Scientist: The starting design is a 69-residue minibinder against UPF0102 protein CVU44_12270, from unclassified Chloroflexota.

Starting design: MEEIRRALRRAYRRLERIIDRFSRDKWRLIDALERRGDDEGRRRAFRIHLRIMRVLEFRLRAIRRALNR

Target: MNHNQKIGKWGEQAAAEYLLGRGYEIVERNARTPYGEIDLVARLEGFTVFVEVKARTTRSFGLPEEALTPRKLRHMRAAAGHYAAEHEIDNWQCDAIAVEGTPGTPPRFEHFENVTSGLE

A model of the two together, with the target as the first chain:
Amino acid sequence: MNHNQKIGKWGEQAAAEYLLGRGYEIVERNARTPYGEIDLVARLEGFTVFVEVKARTTRSFGLPEEALTPRKLRHMRAAAGHYAAEHEIDNWQCDAIAVEGTPGTPPRFEHFENVTSGLE
Amino acid sequence: MEEIRRALRRAYRRLERIIDRFSRDKWRLIDALERRGDDEGRRRAFRIHLRIMRVLEFRLRAIRRALNR
Repeated sequence: MNHNQKIGKWGEQAAAEYLLGRGYEIVERNARTPYGEIDLVARLEGFTVFVEVKARTTRSFGLPEEALTPRKLRHMRAAAGHYAAEHEIDNWQCDAIAVEGTPGTPPRFEHFENVTSGLE
Repeated sequence: MEEIRRALRRAYRRLERIIDRFSRDKWRLIDALERRGDDEGRRRAFRIHLRIMRVLEFRLRAIRRALNR
């Protein structure tokens, strides 16, 4: 496992802990669909939330704009929609969480809710 | 109490429409900036959008929580 893969796995764990601390339930991790993998599937107050996690060690905070392009977000929504259809989930949205830091120190989080809203 | 809940439902639906309209307009702008190759403008527009959406989604969640009690 290379350095970037280790950072990614750490980030997913950190994001899951962040969500748990805010009252979310984690339903599934690394859910596979024909349209790609969903990093985290979570629930909060009757909504299912499909989460893309981006971990980084840089100080440039916020999701990189290359990660939130319309093309990439449509891809994320396709995976989420497929999962939702398979599990008969009516109320769902897609979120993104940026995780900054290194293993062993408290990470910083930026949580972007409903990133596919209004996307055609 | 029931009147308050009806008002909250109306506020929720109105906020949802505002979010949807705002989001659609933003994606049209971002698409246009991307087609022009204006990467700085695209990044700026997206960052502004995300900050505004955080506030709006927080309010939407607060109303939803009040309705579910």

How does it sit?

Colleague: Every structure and outcome here is a computed prediction about the interface, not a laboratory measurement. On the binder's first helix, Trp27 rests against target Pro70, Leu73, Gly118 and Leu119. On its second, Phe46 and Leu50 cover target Leu68 and Phe112, while Arg47, Arg54 and Arg61 form salt bridges with target Glu65, Glu110 and Glu113. This design begins as the current lead.

Scientist: The first round edits the binder with Ile30Leu/Arg43Glu/Glu57Ala. Ile30 grazes target Pro70, Arg43 meets target Glu65, and Glu57 lies against target Glu113 and hydrogen-bonds to Asn114. What happens?

Colleague: These edits are predicted to destabilize the complex greatly, and no reliable pose emerges. Putting a negative charge beside target Glu65 may contribute, but that edit isn't isolated.

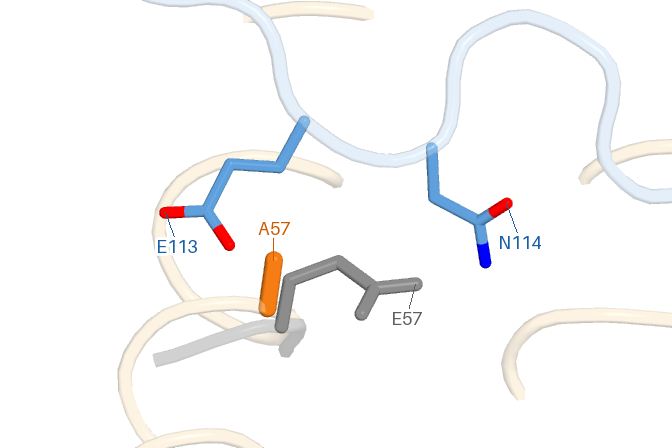
Glu57Ala near target Glu113 and Asn114, with the old side chain gray, the new one orange and target residues blue. Dashes in these pictures mark polar contacts in a single prediction; the description keeps to bonds found in a majority of the models.

Scientist: What about Arg24Leu/Trp27Ile/Arg47His? Arg24 touches target Gly118, Trp27 covers the target's Pro70 patch and hydrogen-bonds to its Ser117 backbone, and Arg47 pairs with target Glu65.

Colleague: Far inferior by the score, with no trustworthy placement. Isoleucine lacks tryptophan's broad ring and histidine is mostly uncharged, so both packing and charge pairing could suffer.

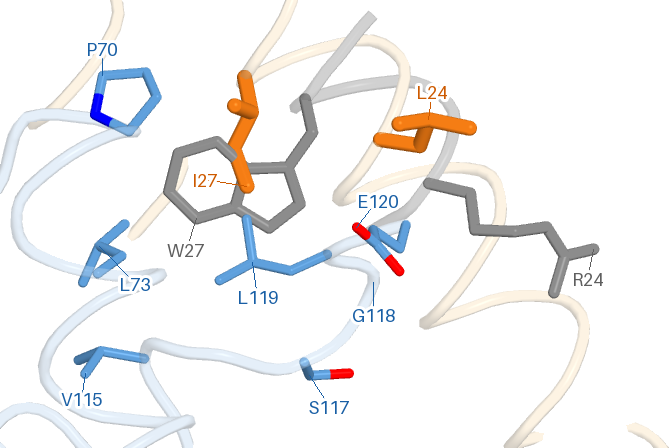
Trp27Ile and Arg24Leu near target Pro70, Leu73, Gly118 and Leu119.

Scientist: Take His49Phe/Glu57Met/Arg64Met, on the second helix. His49 has no steady partner, Glu57 adjoins target Glu113 and Asn114, and Arg64 rests on target Phe47.

Colleague: That combination is predicted to stabilize the complex and becomes the current lead. Met57 lies against target Phe47 and Asn114, Met64 brushes target Glu45, and Phe49 makes no lasting contact. Binder Met53 and Leu60 now reach target Asn114 and Phe47, respectively, though binder Arg47 and Arg54 lose salt bridges. Replacing an acid beside target Glu113 with a nonpolar chain plausibly relieves repulsion and improves packing, but the three edits share the credit.

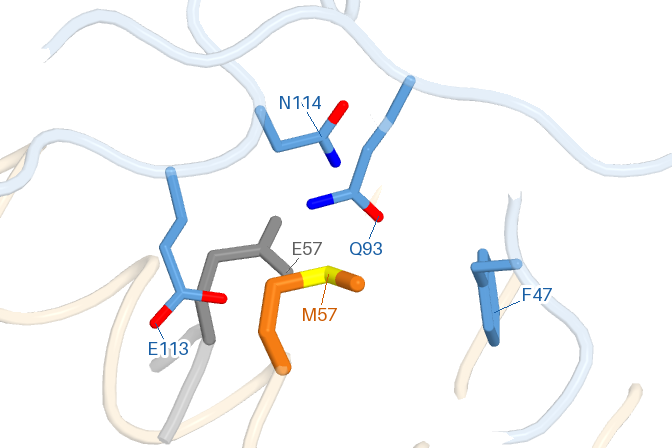
Glu57Met near target Phe47, Glu113 and Asn114.

Scientist: Next is Glu16Arg/Phe46Leu/Leu60Asn. In the current lead, Glu16 has no regular contact, Phe46 leans on target Glu65, and Leu60 on target Phe47.

Colleague: By the score it is far inferior, and its position is uncertain. Polar asparagine may be a poor partner for the ring of target Phe47.

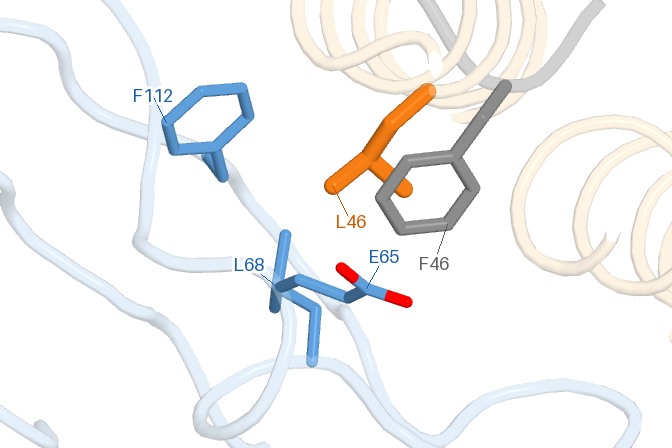
Phe46Leu near target Glu65, Leu68 and Phe112.

Scientist: And Arg43Pro/Met57Pro/Arg65Met? Arg43 touches target Glu65, Met57 covers target Phe47 and Asn114, and Arg65 forms a salt bridge with target Glu45.

Colleague: The prediction is a strongly destabilized complex without a dependable pose. Proline lacks the backbone hydrogen that helical bonding needs, so two of them probably distort the second helix.

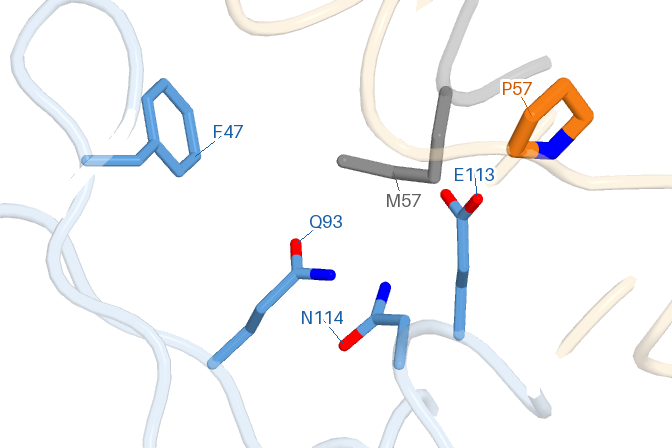
Met57Pro near target Phe47, Glu113 and Asn114.

Scientist: How does Phe46Tyr/Leu60Tyr/Arg65Ser fare? The old residues meet target Glu65, Phe47 and Glu45, respectively.

Colleague: It is far inferior by the score and can't be placed reliably. The larger tyrosines may crowd the interface, and serine cannot replace a salt bridge.

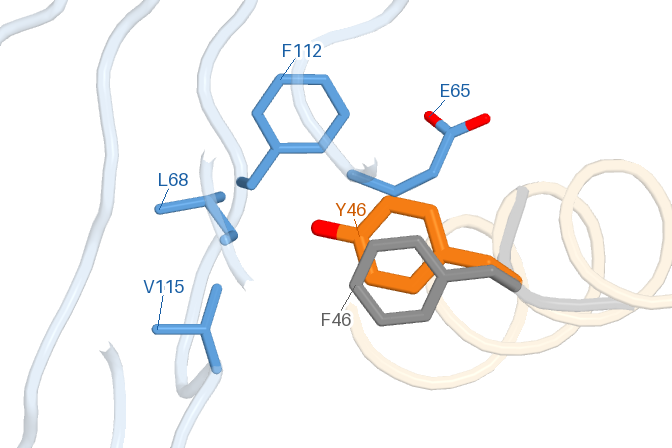
Phe46Tyr, laid onto the earlier design's pose, near target Glu65, Leu68 and Phe112.

Scientist: Consider Phe46His/Leu50Met/Arg61Asn. Phe46 contacts target Glu65, Leu50 sits on target Phe112, and Arg61 touches target Leu44 while pairing with Glu113.

Colleague: This set is predicted to destabilize the complex severely, leaving the pose unresolved. Losing a positive charge while altering two nonpolar contacts could explain it.

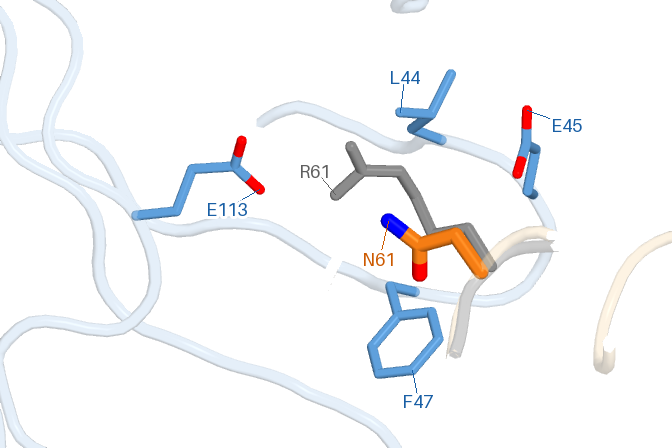
Arg61Asn, laid onto the earlier design's pose, near target Leu44 and Glu113.

Scientist: What of Met57Thr/Arg61Lys? Met57 lies on target Phe47 and Asn114, and Arg61 bridges to target Glu113.

Colleague: The pair is far inferior by the score, with no convincing arrangement. Lysine keeps the charge, so suspicion falls more on threonine, which is shorter than methionine and less suited to a helix.

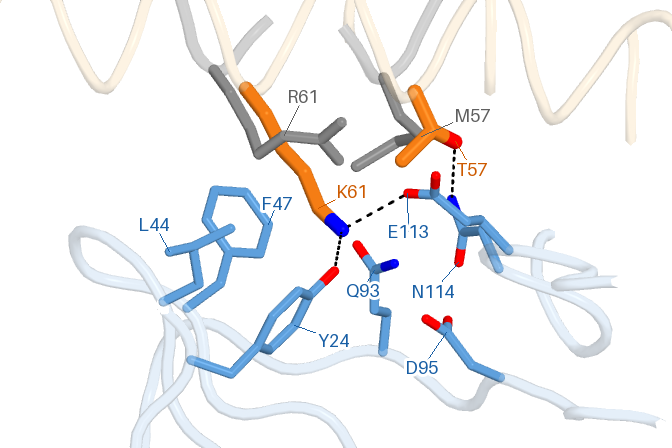
Arg61Lys and Met57Thr near target Leu44, Phe47, Glu113 and Asn114.

Scientist: Then Trp27Met/Met53Leu. Trp27 spans target Pro70, Leu73, Gly118 and Leu119, and Met53 touches target Asn114.

Colleague: Inferior by the score, so the current lead stays. Leu53 still reaches target Asn114, but Met27 keeps only target Gly118 and Leu119 and loses the backbone hydrogen bond. Contacts also shift elsewhere, including a new salt bridge from binder Asp31 to target Arg74. A thin, flexible chain probably covers this patch less well than tryptophan's ring.

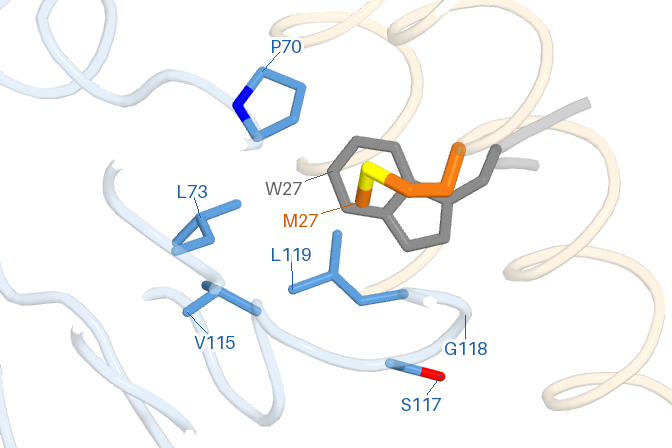
Trp27Met near target Pro70, Leu73, Gly118 and Leu119.

Scientist: What happens with Ser23Gly/Arg69Ala? Ser23, in the first helix, hydrogen-bonds to target Ser117. Arg69, at the binder's end, has no steady partner.

Colleague: The variant is superior by the score and takes over as the current lead. Gly23 only skims target Ser117 and Gly118, Ala69 stays free, and binder Tyr12 gains contact with target Phe47. Removing a side chain might let the helix settle differently, but the contacts don't clearly explain the gain.

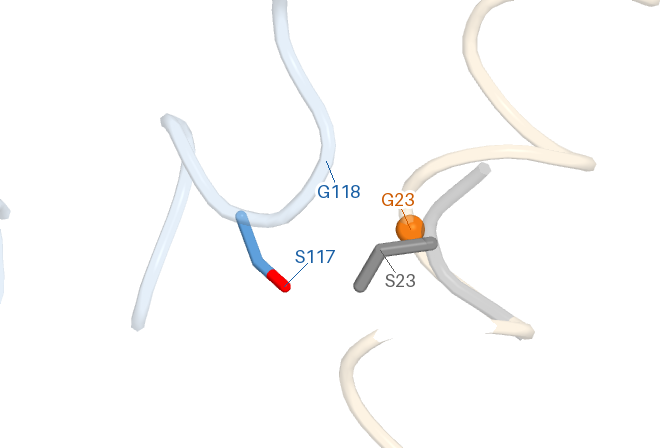
Ser23Gly near target Ser117 and Gly118.

Scientist: Now Asp31Glu/Arg59Gly, one edit in each helix. Neither old residue consistently touches the target.

Colleague: Predicted stability is essentially unchanged, and the edits aren't kept. Neither new residue engages the target, which may be why they matter little here.

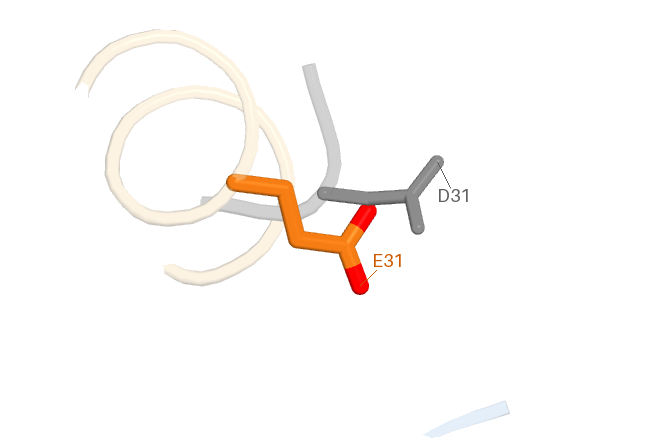
Asp31Glu, with no target residue close enough to draw.

Scientist: And Asp39Glu/Phe46Leu/Phe58Ala? Of these second-helix residues, only Phe46 has a steady contact, now with target Leu68.

Colleague: Together they are predicted to stabilize the complex, and all three enter the current lead. Leu46 meets target Glu65, and binder Leu50 picks up target Leu68, although Trp27 loses its hydrogen bond to target Ser117. The smaller leucine may allow repacking, though the other edits could matter too. Phe46Leu also appears in round four, so that loss probably reflects its companions or the different background.

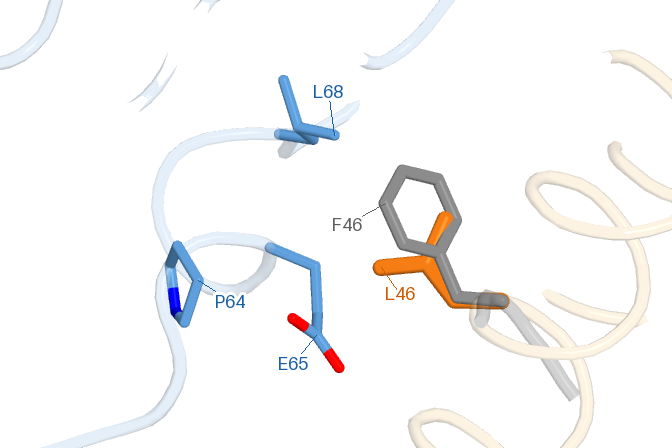
Phe46Leu near target Pro64, Glu65 and Leu68.

Scientist: Next comes Arg24Glu/Leu46Phe/Arg47Asn. Arg24 rests on target Gly118, Leu46 on target Glu65, and Arg47 grazes target Leu63 and Glu65.

Colleague: This one is far inferior by the score and has no credible pose. Earlier leads accommodate Phe46, so removing two positive charges and adding an acid against this acidic surface seems the likelier cause.

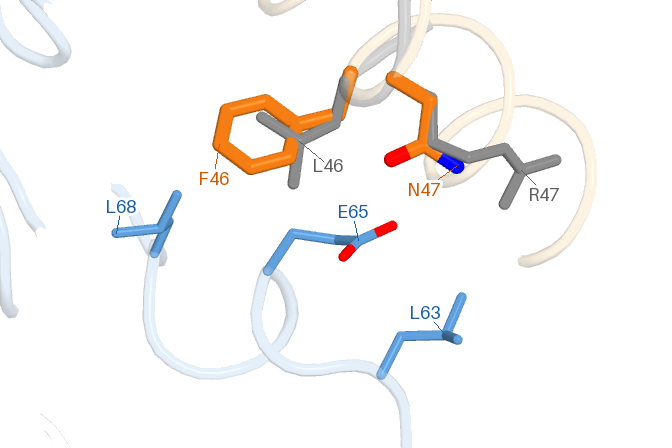
Leu46Phe and Arg47Asn, laid onto the earlier design's pose, near target Leu63, Glu65 and Leu68.

Scientist: How about Leu46Arg/Phe49His/Asn68Tyr? Leu46 touches target Glu65, Phe49 now lies against target Val115, and Asn68 has no regular partner.

Colleague: A large destabilization is predicted, and the placement is uncertain. Arginine might seem to suit target Glu65, but nonpolar target Leu68 and Val115 also line this area. Making binder positions 46 and 49 polar may spoil that packing.

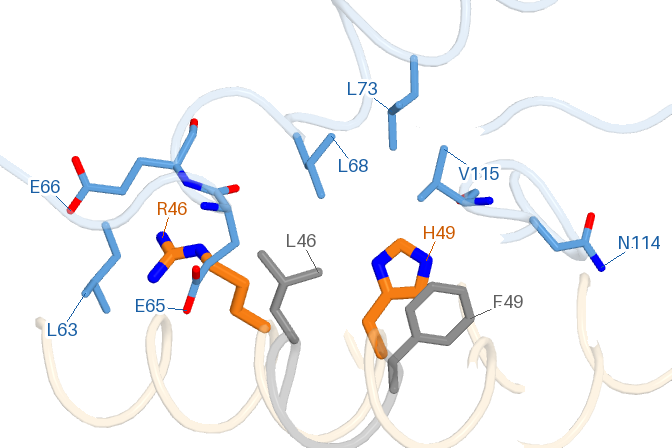
Leu46Arg and Phe49His, laid onto the earlier design's pose, near target Glu65, Leu68 and Val115.

Scientist: Take Arg24Lys/Glu34Ala/Arg47Lys. Arg24 contacts target Gly118, Glu34 brushes target Pro70, and Arg47 lightly meets target Leu63 and Glu65.

Colleague: By the score, far inferior, with no reliable pose. Both lysines preserve charge, so arginine's reach or hydrogen bonding may matter, or else binder Glu34 does. Such modest contacts don't explain so large a loss.

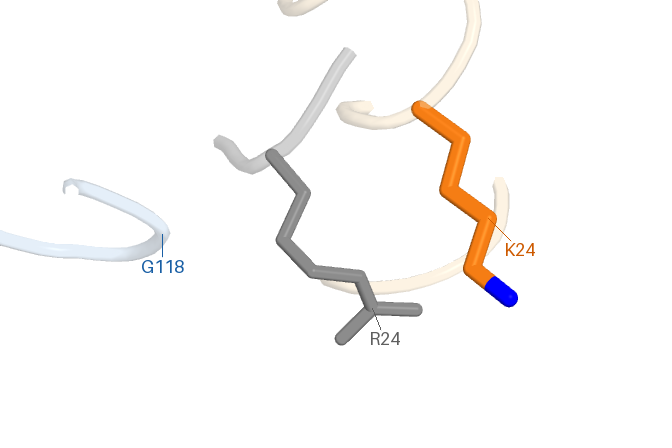
Arg24Lys, laid onto the earlier design's pose, near target Gly118.

Scientist: What does Ile19Ala/Leu46Val do? Ile19, on the first helix, just reaches target Asn114 and Ser117, and Leu46 lies on target Glu65.

Colleague: It is predicted to destabilize the complex greatly. Ala19 still grazes target Ser117 and Val46 still meets target Glu65. Some contacts appear elsewhere, but binder Leu60 leaves target Phe47. Alanine's smaller bulk or valine's weaker helix preference might shift the helices, though the contacts alone don't settle it.

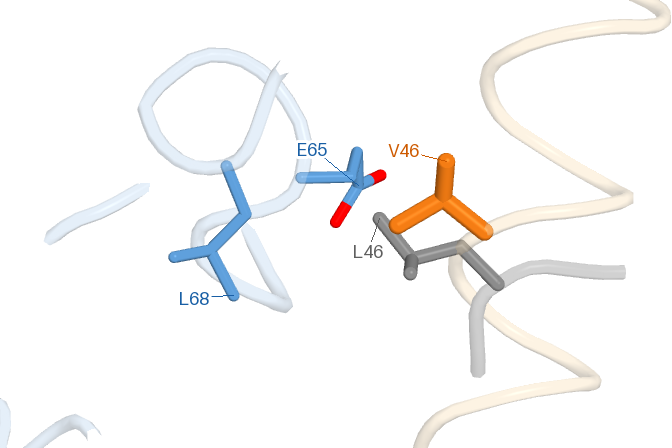
Leu46Val near target Glu65 and Leu68.

Scientist: And Arg28Gly/Arg61Lys? These arginines form salt bridges with target Glu120 and Glu113, respectively.

Colleague: It is about level by the score, so the current lead stands. Lys61 keeps its bridge, while Gly28 has no partner. Gains elsewhere, including binder Trp27's restored hydrogen bond, may compensate. The tolerance for lysine also points toward Met57Thr as the trouble in round eight.

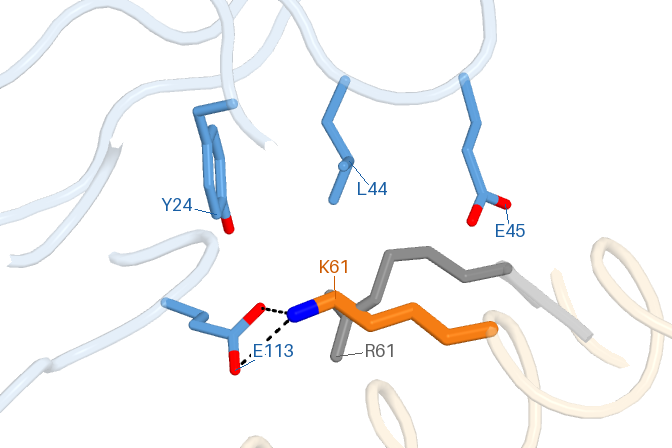
Arg61Lys near target Leu44, Glu45 and Glu113.

Scientist: What about Glu16Arg/Asp31Glu? Both sit on the first helix, without steady target contacts.

Colleague: The pair is superior by the score and is carried forward. Arg16 brushes target Phe47, while Glu31 rests on target Pro70 and forms a salt bridge with Arg74. Glutamate's extra reach may help. Yet Asp31Glu makes no such contacts in round eleven, so Arg16 or the intervening edits may be needed too.

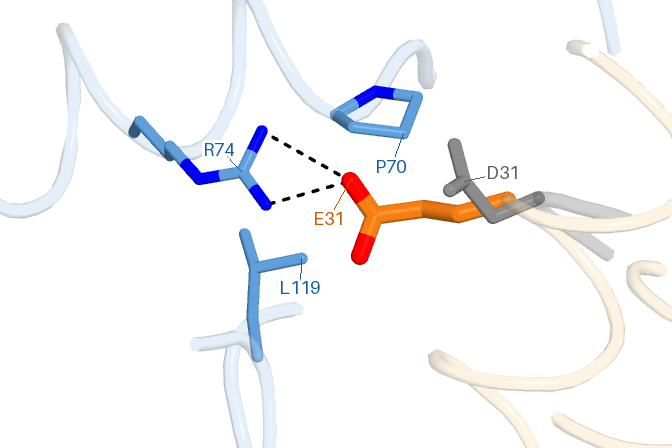
Asp31Glu near target Pro70, Arg74 and Leu119.

Scientist: Which design is best overall?

Colleague: That one, which is far superior to the start by the score and has a confidently predicted interface. It carries Glu16Arg/Ser23Gly/Asp31Glu/Asp39Glu/Phe46Leu/His49Phe/Glu57Met/Phe58Ala/Arg64Met/Arg69Ala.

Final design: MEEIRRALRRAYRRLRRIIDRFGRDKWRLIEALERRGDEEGRRRALRIFLRIMRVLMARLRAIMRALNA

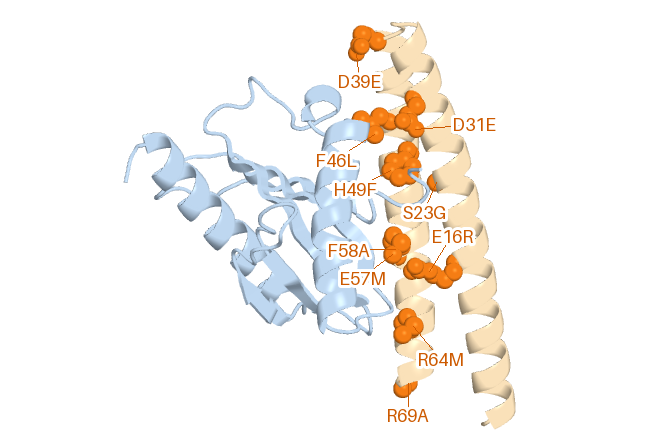
The whole final complex, with the target pale blue, the binder pale orange and side chains that differ from the start as orange spheres.

Scientist: So what does this target want from a binder?

Colleague: The predictions favor nonpolar packing bordered by complementary charges. On the first helix, that means tryptophan at 27 over target Pro70, Leu73 and Leu119. On the second, it means leucine or phenylalanine at 46, Phe49 against target Val115, and Leu50 against target Leu68 and Phe112. Farther along, binder Met57, Leu60 and Met64 gather around target Phe47.

The favored border is mostly positive. Binder Arg42 and Arg43 pair with target Glu66, Arg47 with target Glu65, arginine or lysine at 61 with target Glu113, and Arg65 with target Glu45. Binder Glu31 supplies an acid for target Arg74, while the salt bridge from binder Arg28 seems dispensable.

Because the edits come in groups, individual preferences remain inferences. Still, the predictions argue against shrinking Trp27, replacing Arg24 and Arg47 together, putting polar residues into the nonpolar stretch, facing target glutamates with acids, or placing proline within the second helix.